Client: A proline follows directly after a cysteine in a loop of my target, a 4Fe-4S dicluster domain-containing protein from the Terrabacteria group. What does an antibody Fv need to bind around it?

The target is: MYYVTVDIDLCEACGDCVATCPNDAFVMSETDGKEHAEFVGDDDCIGCESCVAVCPTGALTLVEM

The starting Fv is: VH: QVQLVQSGAEVKKPGSSVKVSCKASGGSSRVHGISWVRQAPGQGLEWMGWIIPFFGATNYAQKFQGRVIITADESSNTAYMELNSLKSEDTAVYYCAKIKVALFFGGGLLARERFEIWGQGTMVTVSS VL: DIVLTQTPLSLPVSLGDQASISCRSSQSLVSEYFGNLLHWYLQKPGQSPKLLIYKASKRFSGVPDRFSGSGSGTDFTLKISRVEAEDLGVYFCSQDNDDGSGTFGAGTKLELK

Predicted complex (target, then binder):
Amino acid sequence: MYYVTVDIDLCEACGDCVATCPNDAFVMSETDGKEHAEFVGDDDCIGCESCVAVCPTGALTLVEM
Amino acid sequence: QVQLVQSGAEVKKPGSSVKVSCKASGGSSRVHGISWVRQAPGQGLEWMGWIIPFFGATNYAQKFQGRVIITADESSNTAYMELNSLKSEDTAVYYCAKIKVALFFGGGLLARERFEIWGQGTMVTVSS
Amino acid sequence: DIVLTQTPLSLPVSLGDQASISCRSSQSLVSEYFGNLLHWYLQKPGQSPKLLIYKASKRFSGVPDRFSGSGSGTDFTLKISRVEAEDLGVYFCSQDNDDGSGTFGAGTKLELK
Repeated sequence: MYYVTVDIDLCEACGDCVATCPNDAFVMSETDGKEHAEFVGDDDCIGCESCVAVCPTGALTLVEM
Repeated sequence: QVQLVQSGAEVKKPGSSVKVSCKASGGSSRVHGISWVRQAPGQGLEWMGWIIPFFGATNYAQKFQGRVIITADESSNTAYMELNSLKSEDTAVYYCAKIKVALFFGGGLLARERFEIWGQGTMVTVSS
Repeated sequence: DIVLTQTPLSLPVSLGDQASISCRSSQSLVSEYFGNLLHWYLQKPGQSPKLLIYKASKRFSGVPDRFSGSGSGTDFTLKISRVEAEDLGVYFCSQDNDDGSGTFGAGTKLELK
């Protein structure tokens, strides 16, 4: 129903979204030597937007399908 | 890896106070909480309260209201639990444990008391 | 307040046995958004508790697949398919459904016969 996109260029790899997600929808990952958050929530995301609210750079966007 | 390291064992007299520290290390996110749980010798686990430093929030179990003060120093990633007016029944191992925190649907603060990481425990002995 | 009742309080086993531990809640632990807010911990002698199972049935990272959790609402079960020596200790259920309160069961001691 929901997923979150991560803008890797904006992500500062702070881990706040991983820490705050109540349904464990994020892991830290690496792309081209850059650490960033990766959404792995599949059906577990409830659209609460906690991750968006805590992200210091606005790298995360909630999308409803 | 995130670790929680607690201060050392203490021996206290009845009527005094104890302050136990819990330092997080290993690059932990600031969006988390610290819960305090104690265990008297040979007994089960008893929740005391939590602090969420990022949001400036605390919550205490009713049994400990008025006797417990939970604080944090964000610059050192350290939480503290102070228990006042000690009695012999307060003799226990005191644990800190990390909890998740979420902002639920635009601002409701939610603490999830799923204790994934625990400190090593601090023995506090209260004897007359 | 929610009360968690664990049975049995002591469970003597032989290594290789299947073990089953029950946790019953005085109130439903089903959450609209988070599933069953019931968790299982193991505390080995002289150690801090360690998380085994969360949300009734999900294994925490590093937990062997011989541990499984089941149940919904008020009745929950932890099973160990083949008990090993490292599994001995005290098992606690806990709930995190109430804001500001955590409730632990009294514990079940898994010990050798």

Consultant: Every structure and binding effect I describe is a prediction, not an experimental finding. Numbering is sequential along each chain. Binder residues carry VH or VL, and unprefixed ones, like that proline, P22, are the target's.

Client: What does VH F104->V do in CDR-H3?

Consultant: The phenylalanine rests against I46. With valine, predicted affinity is about level, so the start remains the working design. Valine touches C48 instead, perhaps trading one nonpolar contact for another.

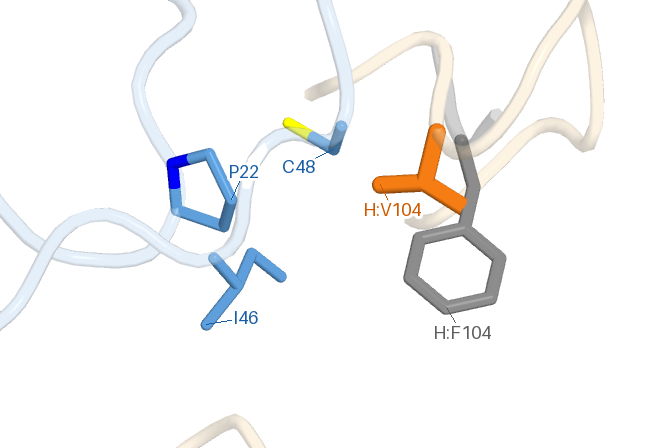
VH F104->V near P22, I46 and C48, with the old side chain gray, the new one orange and target residues blue. The close-ups each come from a single predicted structure, whose polar contacts are dashed; the text counts only contacts that most of the models share.

Client: And VH S29->D in CDR-H1?

Consultant: The serine hydrogen-bonds to D16. The calculation has no real preference, and serine stays. Aspartate gives up that bond but lies against G15 and A19 and makes a backbone bond with C14, which may compensate.

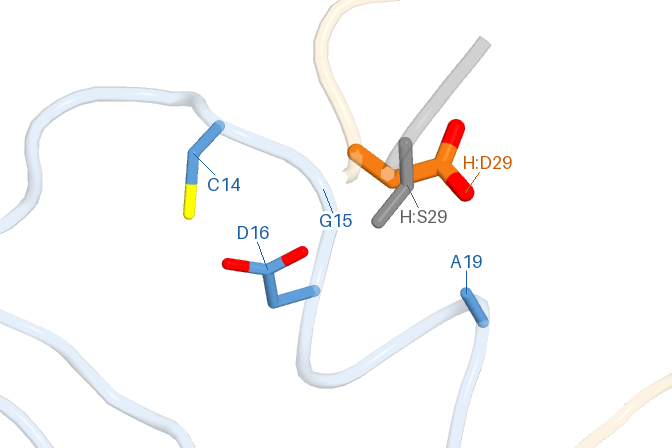
VH S29->D beside C14, G15, D16 and A19.

Client: What about VH L103->M?

Consultant: This CDR-H3 leucine touches S50 and hydrogen-bonds to it through its own backbone. The modelled interaction hardly changes, and leucine is retained. Methionine reaches A53 and keeps the backbone bond, which may matter more than side-chain shape.

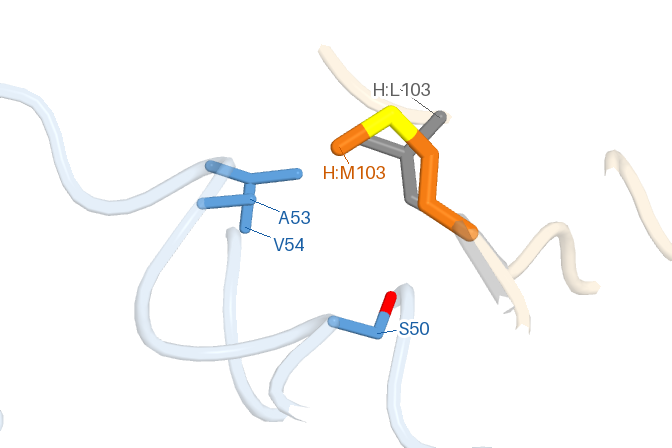
VH L103->M with S50, A53 and V54.

Client: Suppose we combine VH K100->R, VL Y33->I and VL F34->W.

Consultant: The CDR-H3 lysine bonds to the backbone of V18 and A19 and forms a salt bridge with D24. In CDR-L1, both rings touch I46, the phenylalanine also meets P22, and the tyrosine's backbone bonds to N23. This candidate underperforms in silico and is dropped. Its placement on the target is too uncertain for contacts to explain why.

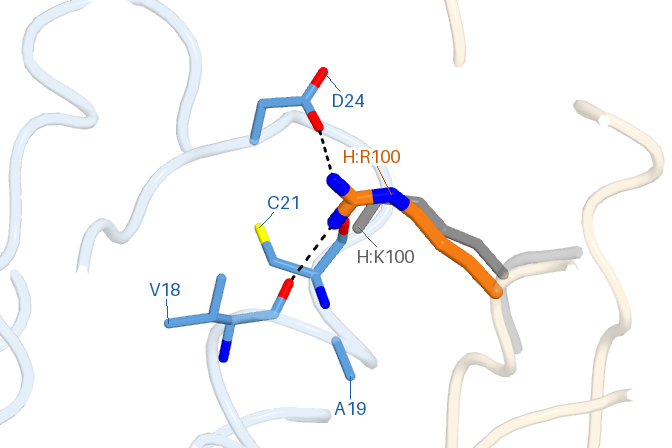
VH K100->R with V18, A19, C21 and D24.

Client: How does VL Y54->F fare?

Consultant: This framework tyrosine only grazes D24. Predicted affinity is essentially unchanged, so tyrosine stays. Phenylalanine is just as peripheral, suggesting that the hydroxyl contributes little here.

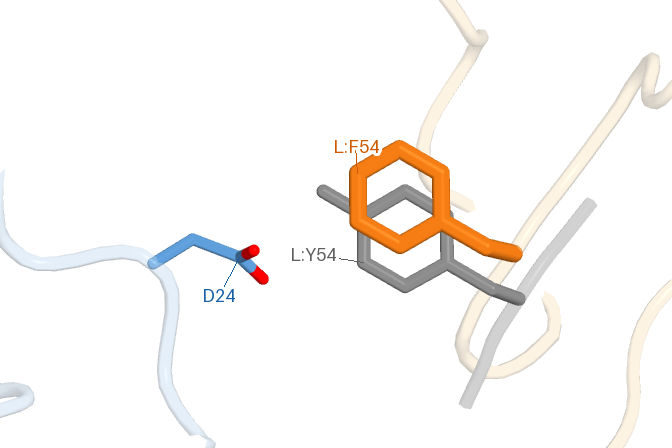
VL Y54->F near D24.

Client: What happens with VH L103->F?

Consultant: The leucine, again, sits against S50. The candidate ties with the working design in silico and is not adopted. The ring preserves the S50 contacts and adds A53, so extra bulk seems tolerated but unrewarded.

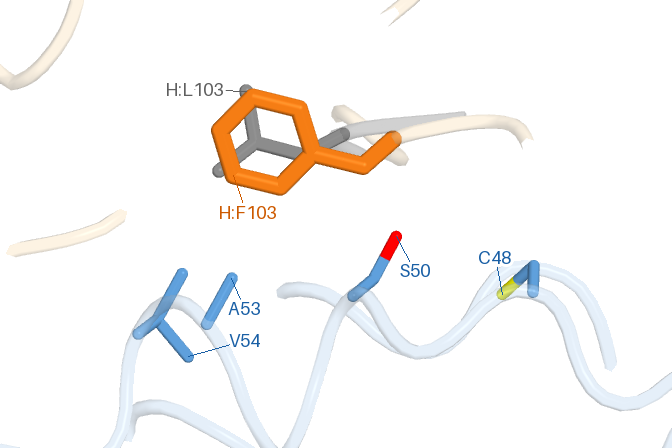
VH L103->F among C48, S50, A53 and V54.

Client: And VH V101->F?

Consultant: This CDR-H3 valine offers only a hydrogen bond from its backbone to T20. Predicted affinity rises sharply, and this becomes the working design. The ring nestles against the helical residues T20, S50 and V54, while its backbone bonds to T20 and S50. It probably fills space that valine leaves open, burying nonpolar surface. The surroundings shift too: VH H32 replaces VH V31 against D16 and V54 and hydrogen-bonds to D16, while VH K100 loses its salt bridge with D24.

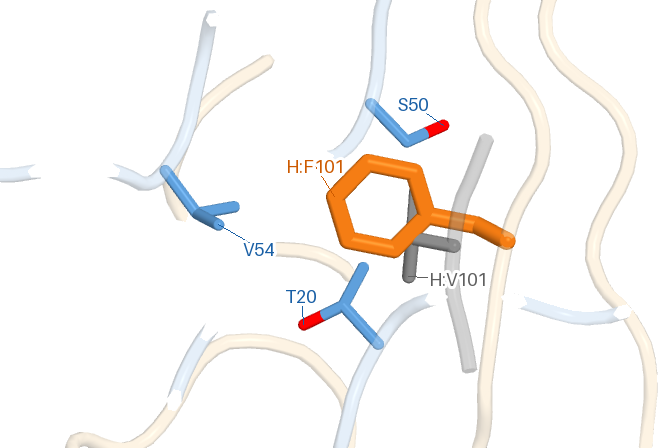
VH V101->F with T20, S50 and V54, the old binder superimposed on the new pose.

Client: What of VH K100->R, VH L103->I and VL F34->W together?

Consultant: The lysine now bonds to the backbone of V18, A19 and C21. The leucine's backbone bonds to E49 and S50, and the phenylalanine touches P22 and I46. The modelled interaction gets weaker, so none is kept. Arginine pairs with D24 but loses the A19 bond, isoleucine loses the S50 bond, and tryptophan adds contact with N23. The missing bonds may be the cost, though this candidate cannot separate them.

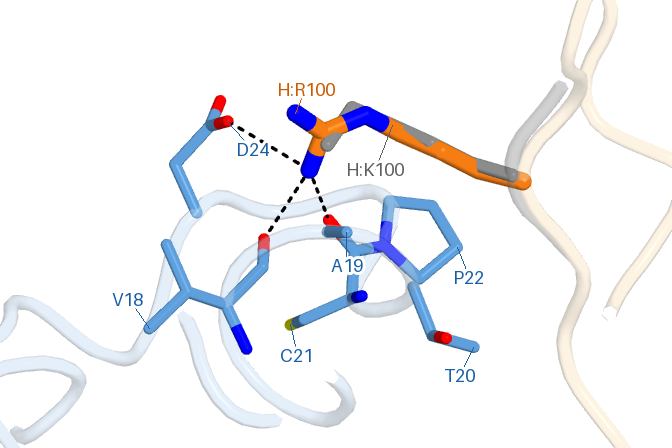
VH K100->R alongside V18 through P22 and D24.

Client: How about VH A102->E with VL Y33->F and VL F34->W?

Consultant: The CDR-H3 alanine sits against C48, while the VL pair covers P22, N23 and I46. The calculation strongly disfavors this set, and the working design stands. Glutamate lies against P22 and C48, and the bond to N23 passes from VL position 33 to the tryptophan. VH K100 loses its bonds to V18 and A19, and VH F101 its backbone bond with T20. A larger, charged residue may displace the loop, but the VL mutations could share the blame.

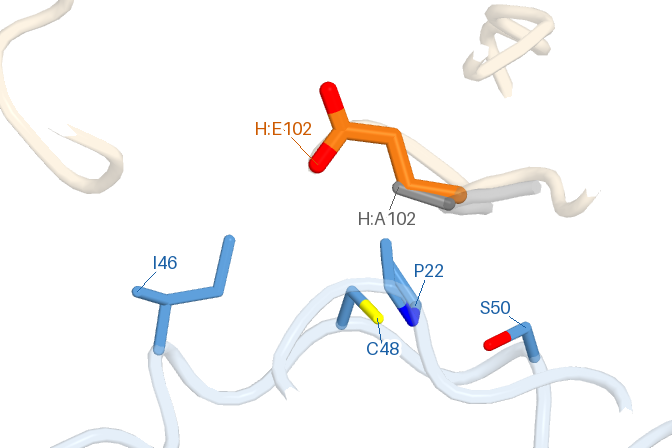
VH A102->E near P22, I46, C48 and S50.

Client: And VH S28->E, VH L103->P and VH E116->Y?

Consultant: The CDR-H1 serine skims C14, G15 and D16, the leucine has its backbone bonds to E49 and S50, and the CDR-H3 glutamate sits near the like-charged D24. Predicted affinity falls steeply, and all are discarded. VH E28 remains marginal, and tyrosine bonds to the backbone of A19. Proline touches C48 and S50 but makes neither of leucine's bonds, and VH F104 comes off I46 and C48. Lacking a backbone NH, proline is a plausible culprit, though it is not isolated.

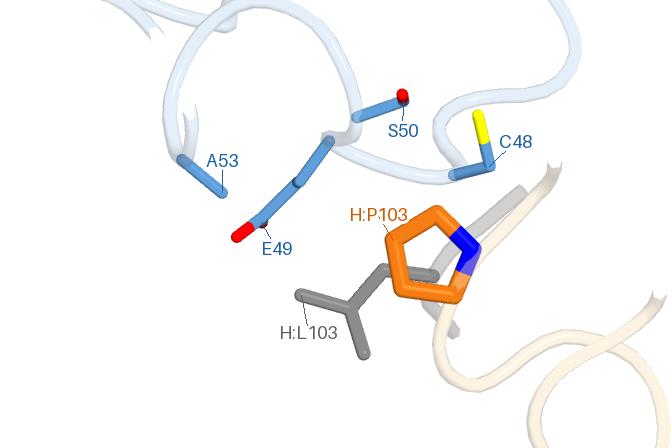
VH L103->P with C48, E49, S50 and A53.

Client: What comes of VH R112->W, VL Y33->F and VL F34->M?

Consultant: The CDR-H3 arginine leans on P22, and the VL rings lie on I46, with contacts extending to N23 and P22. The candidate underperforms badly in silico and is set aside. Tryptophan still meets P22, but both VL replacements merely brush the target, and VH H32 leaves D16 and V54. Loosening the VL side may let the whole Fv shift.

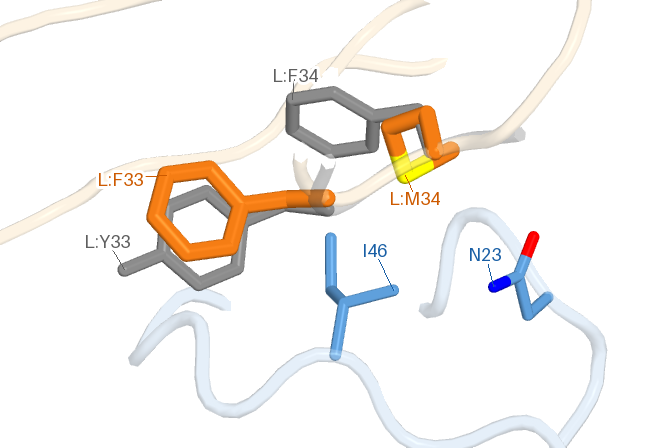
VL F34->M and VL Y33->F near N23 and I46, the old binder superimposed on the new pose.

Client: What does VH K100->R do alone?

Consultant: The lysine lies along T20, C21 and P22, bonding to the backbone of V18, A19 and C21. Predicted affinity decreases, so the mutation is not taken up. Arginine gains the D24 salt bridge but loses the A19 bond. In this setting, lysine's compact ammonium group may suit the gathered carbonyls better than a flat guanidinium does.

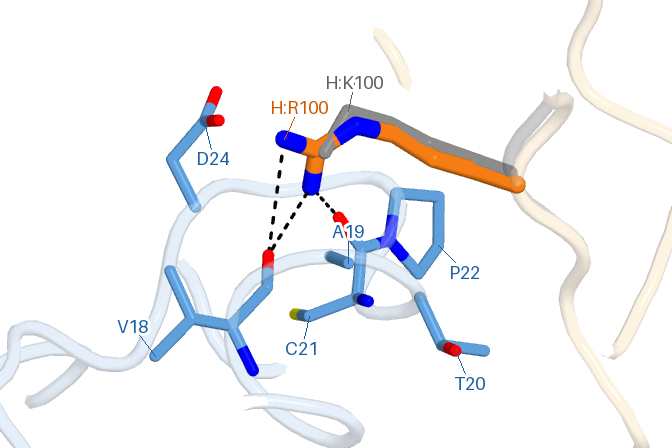
VH K100->R with V18, A19, T20, C21, P22 and D24.

Client: And VH K100->R with VH F105->K and VL Y33->E?

Consultant: The lysine has those same contacts, the CDR-H3 phenylalanine just grazes E49, and the tyrosine touches I46 with its backbone bonded to N23. The modelled interaction gets stronger, and all three mutations enter the working design. Arginine makes the contacts it makes alone, and the other two keep those of their predecessors, so contacts do not explain the gain. Since arginine alone is disfavored, its partners or the combination presumably help. A lysine near E49 might suit this acidic target.

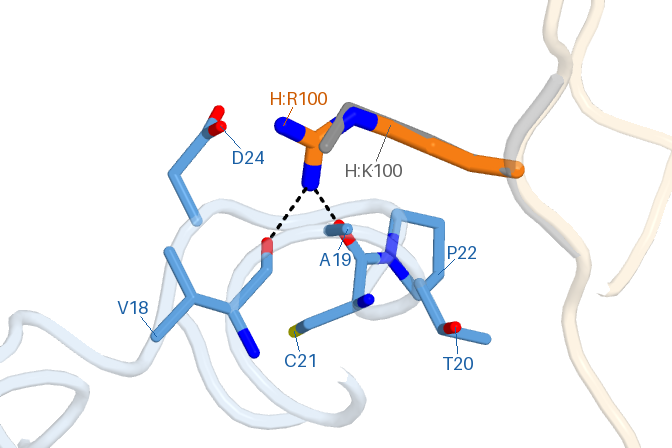
VH K100->R beside D24 and the stretch from V18 to P22.

Client: What about VH R114->N?

Consultant: This CDR-H3 arginine forms a salt bridge with D24. Predicted affinity falls, so arginine stays. Asparagine finds no lasting contact, and VH F101 loses its backbone bond with T20. New hydrogen bonds, from VL Y54 to D24 and VH K98 to A19, apparently cannot replace the charge pair.

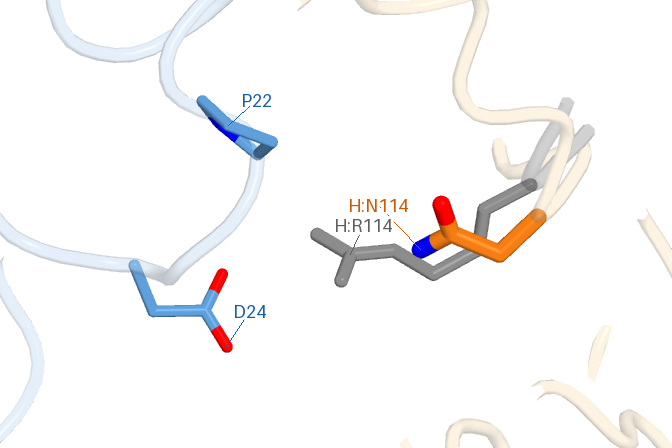
VH R114->N near P22 and D24.

Client: How do VH H32->L, VH F101->P and VL E33->Y fare?

Consultant: The CDR-H1 histidine engages D16 and V54, the phenylalanine T20, S50 and V54, and the glutamate N23 and I46. This candidate is heavily disfavored by the calculation and goes no further. No reliable pose emerges, so there are no contacts to interpret. Losing both the ring and the backbone NH at VH position 101 is a reasonable suspect.

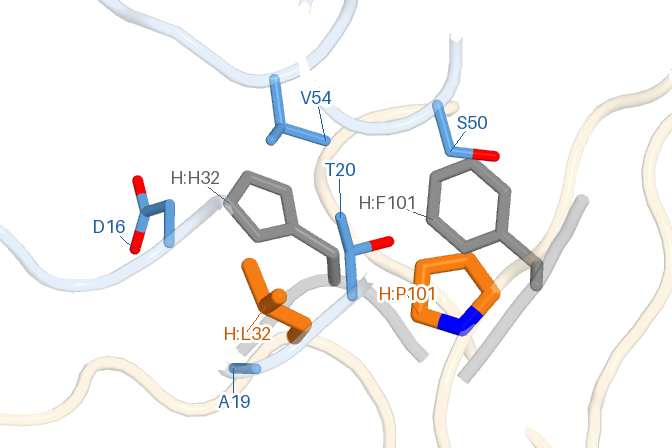
VH F101->P and VH H32->L with D16, A19, T20, S50 and V54.

Client: And VH K98->V, VH R112->V and VH R114->H?

Consultant: All lie in CDR-H3: the lysine brushes A19, VH R112 rests on P22, and VH R114 pairs with D24. The modelled interaction gets much weaker, leaving the working design unchanged. VH V112 still touches P22, but the other two have no stable partner, and VH H32 moves from D16 and V54 to A19. Stripping this much positive charge probably costs attraction to an acidic surface.

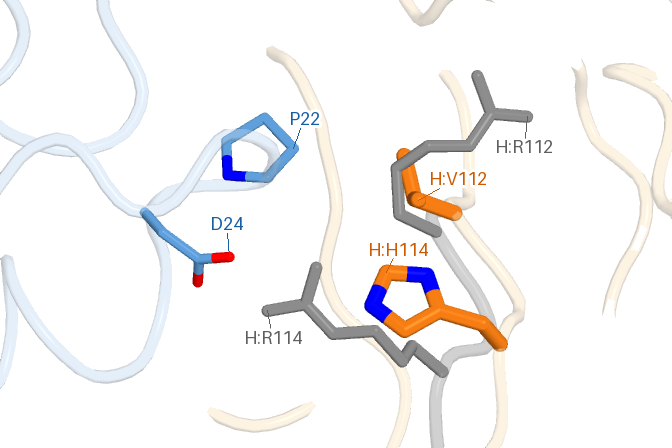
VH R112->V and VH R114->H near P22 and D24.

Client: Which design comes out best overall?

Consultant: The one carrying VH K100->R, VH V101->F, VH F105->K and VL Y33->E. It far outperforms the start in silico, and its interface is confidently predicted.

Its sequence is: VH: QVQLVQSGAEVKKPGSSVKVSCKASGGSSRVHGISWVRQAPGQGLEWMGWIIPFFGATNYAQKFQGRVIITADESSNTAYMELNSLKSEDTAVYYCAKIRFALFKGGGLLARERFEIWGQGTMVTVSS VL: DIVLTQTPLSLPVSLGDQASISCRSSQSLVSEEFGNLLHWYLQKPGQSPKLLIYKASKRFSGVPDRFSGSGSGTDFTLKISRVEAEDLGVYFCSQDNDDGSGTFGAGTKLELK

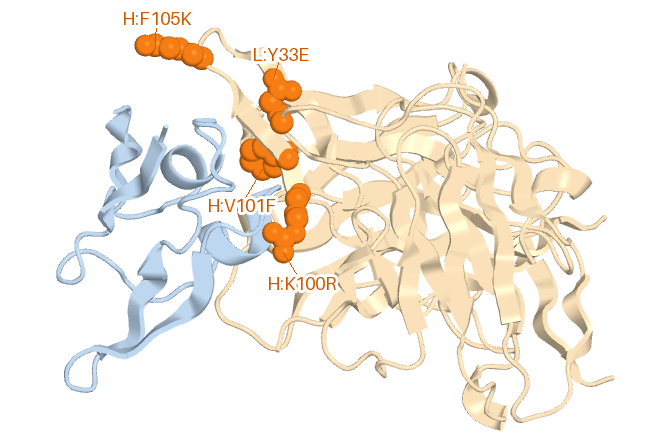
The whole final complex, with the target pale blue, the binder pale orange and side chains that differ from the start as orange spheres.

Client: So what does this target want from a binder?

Consultant: Most clearly, the predictions favor an aromatic ring at VH position 101, against T20, S50 and V54, with VH H32 alongside on D16 and V54. They also favor positive charge, especially VH R114 facing D24. A basic side chain at VH position 100 bonds to the target backbone just before P22, although arginine beats lysine only in company with VH K105 and VL E33.

VH position 103 seems to work through its backbone, accepting leucine, methionine or phenylalanine in the starting design, where VH position 104 takes valine as readily as phenylalanine. The best model also keeps a small VH A102 against C48 and VL F34 across P22 and I46.

The calculation argues against removing basic CDR-H3 residues. It also disfavors candidates with proline at VH position 101 or 103, glutamate at VH position 102, or a replacement for VL F34, though those warnings rest on combined mutations.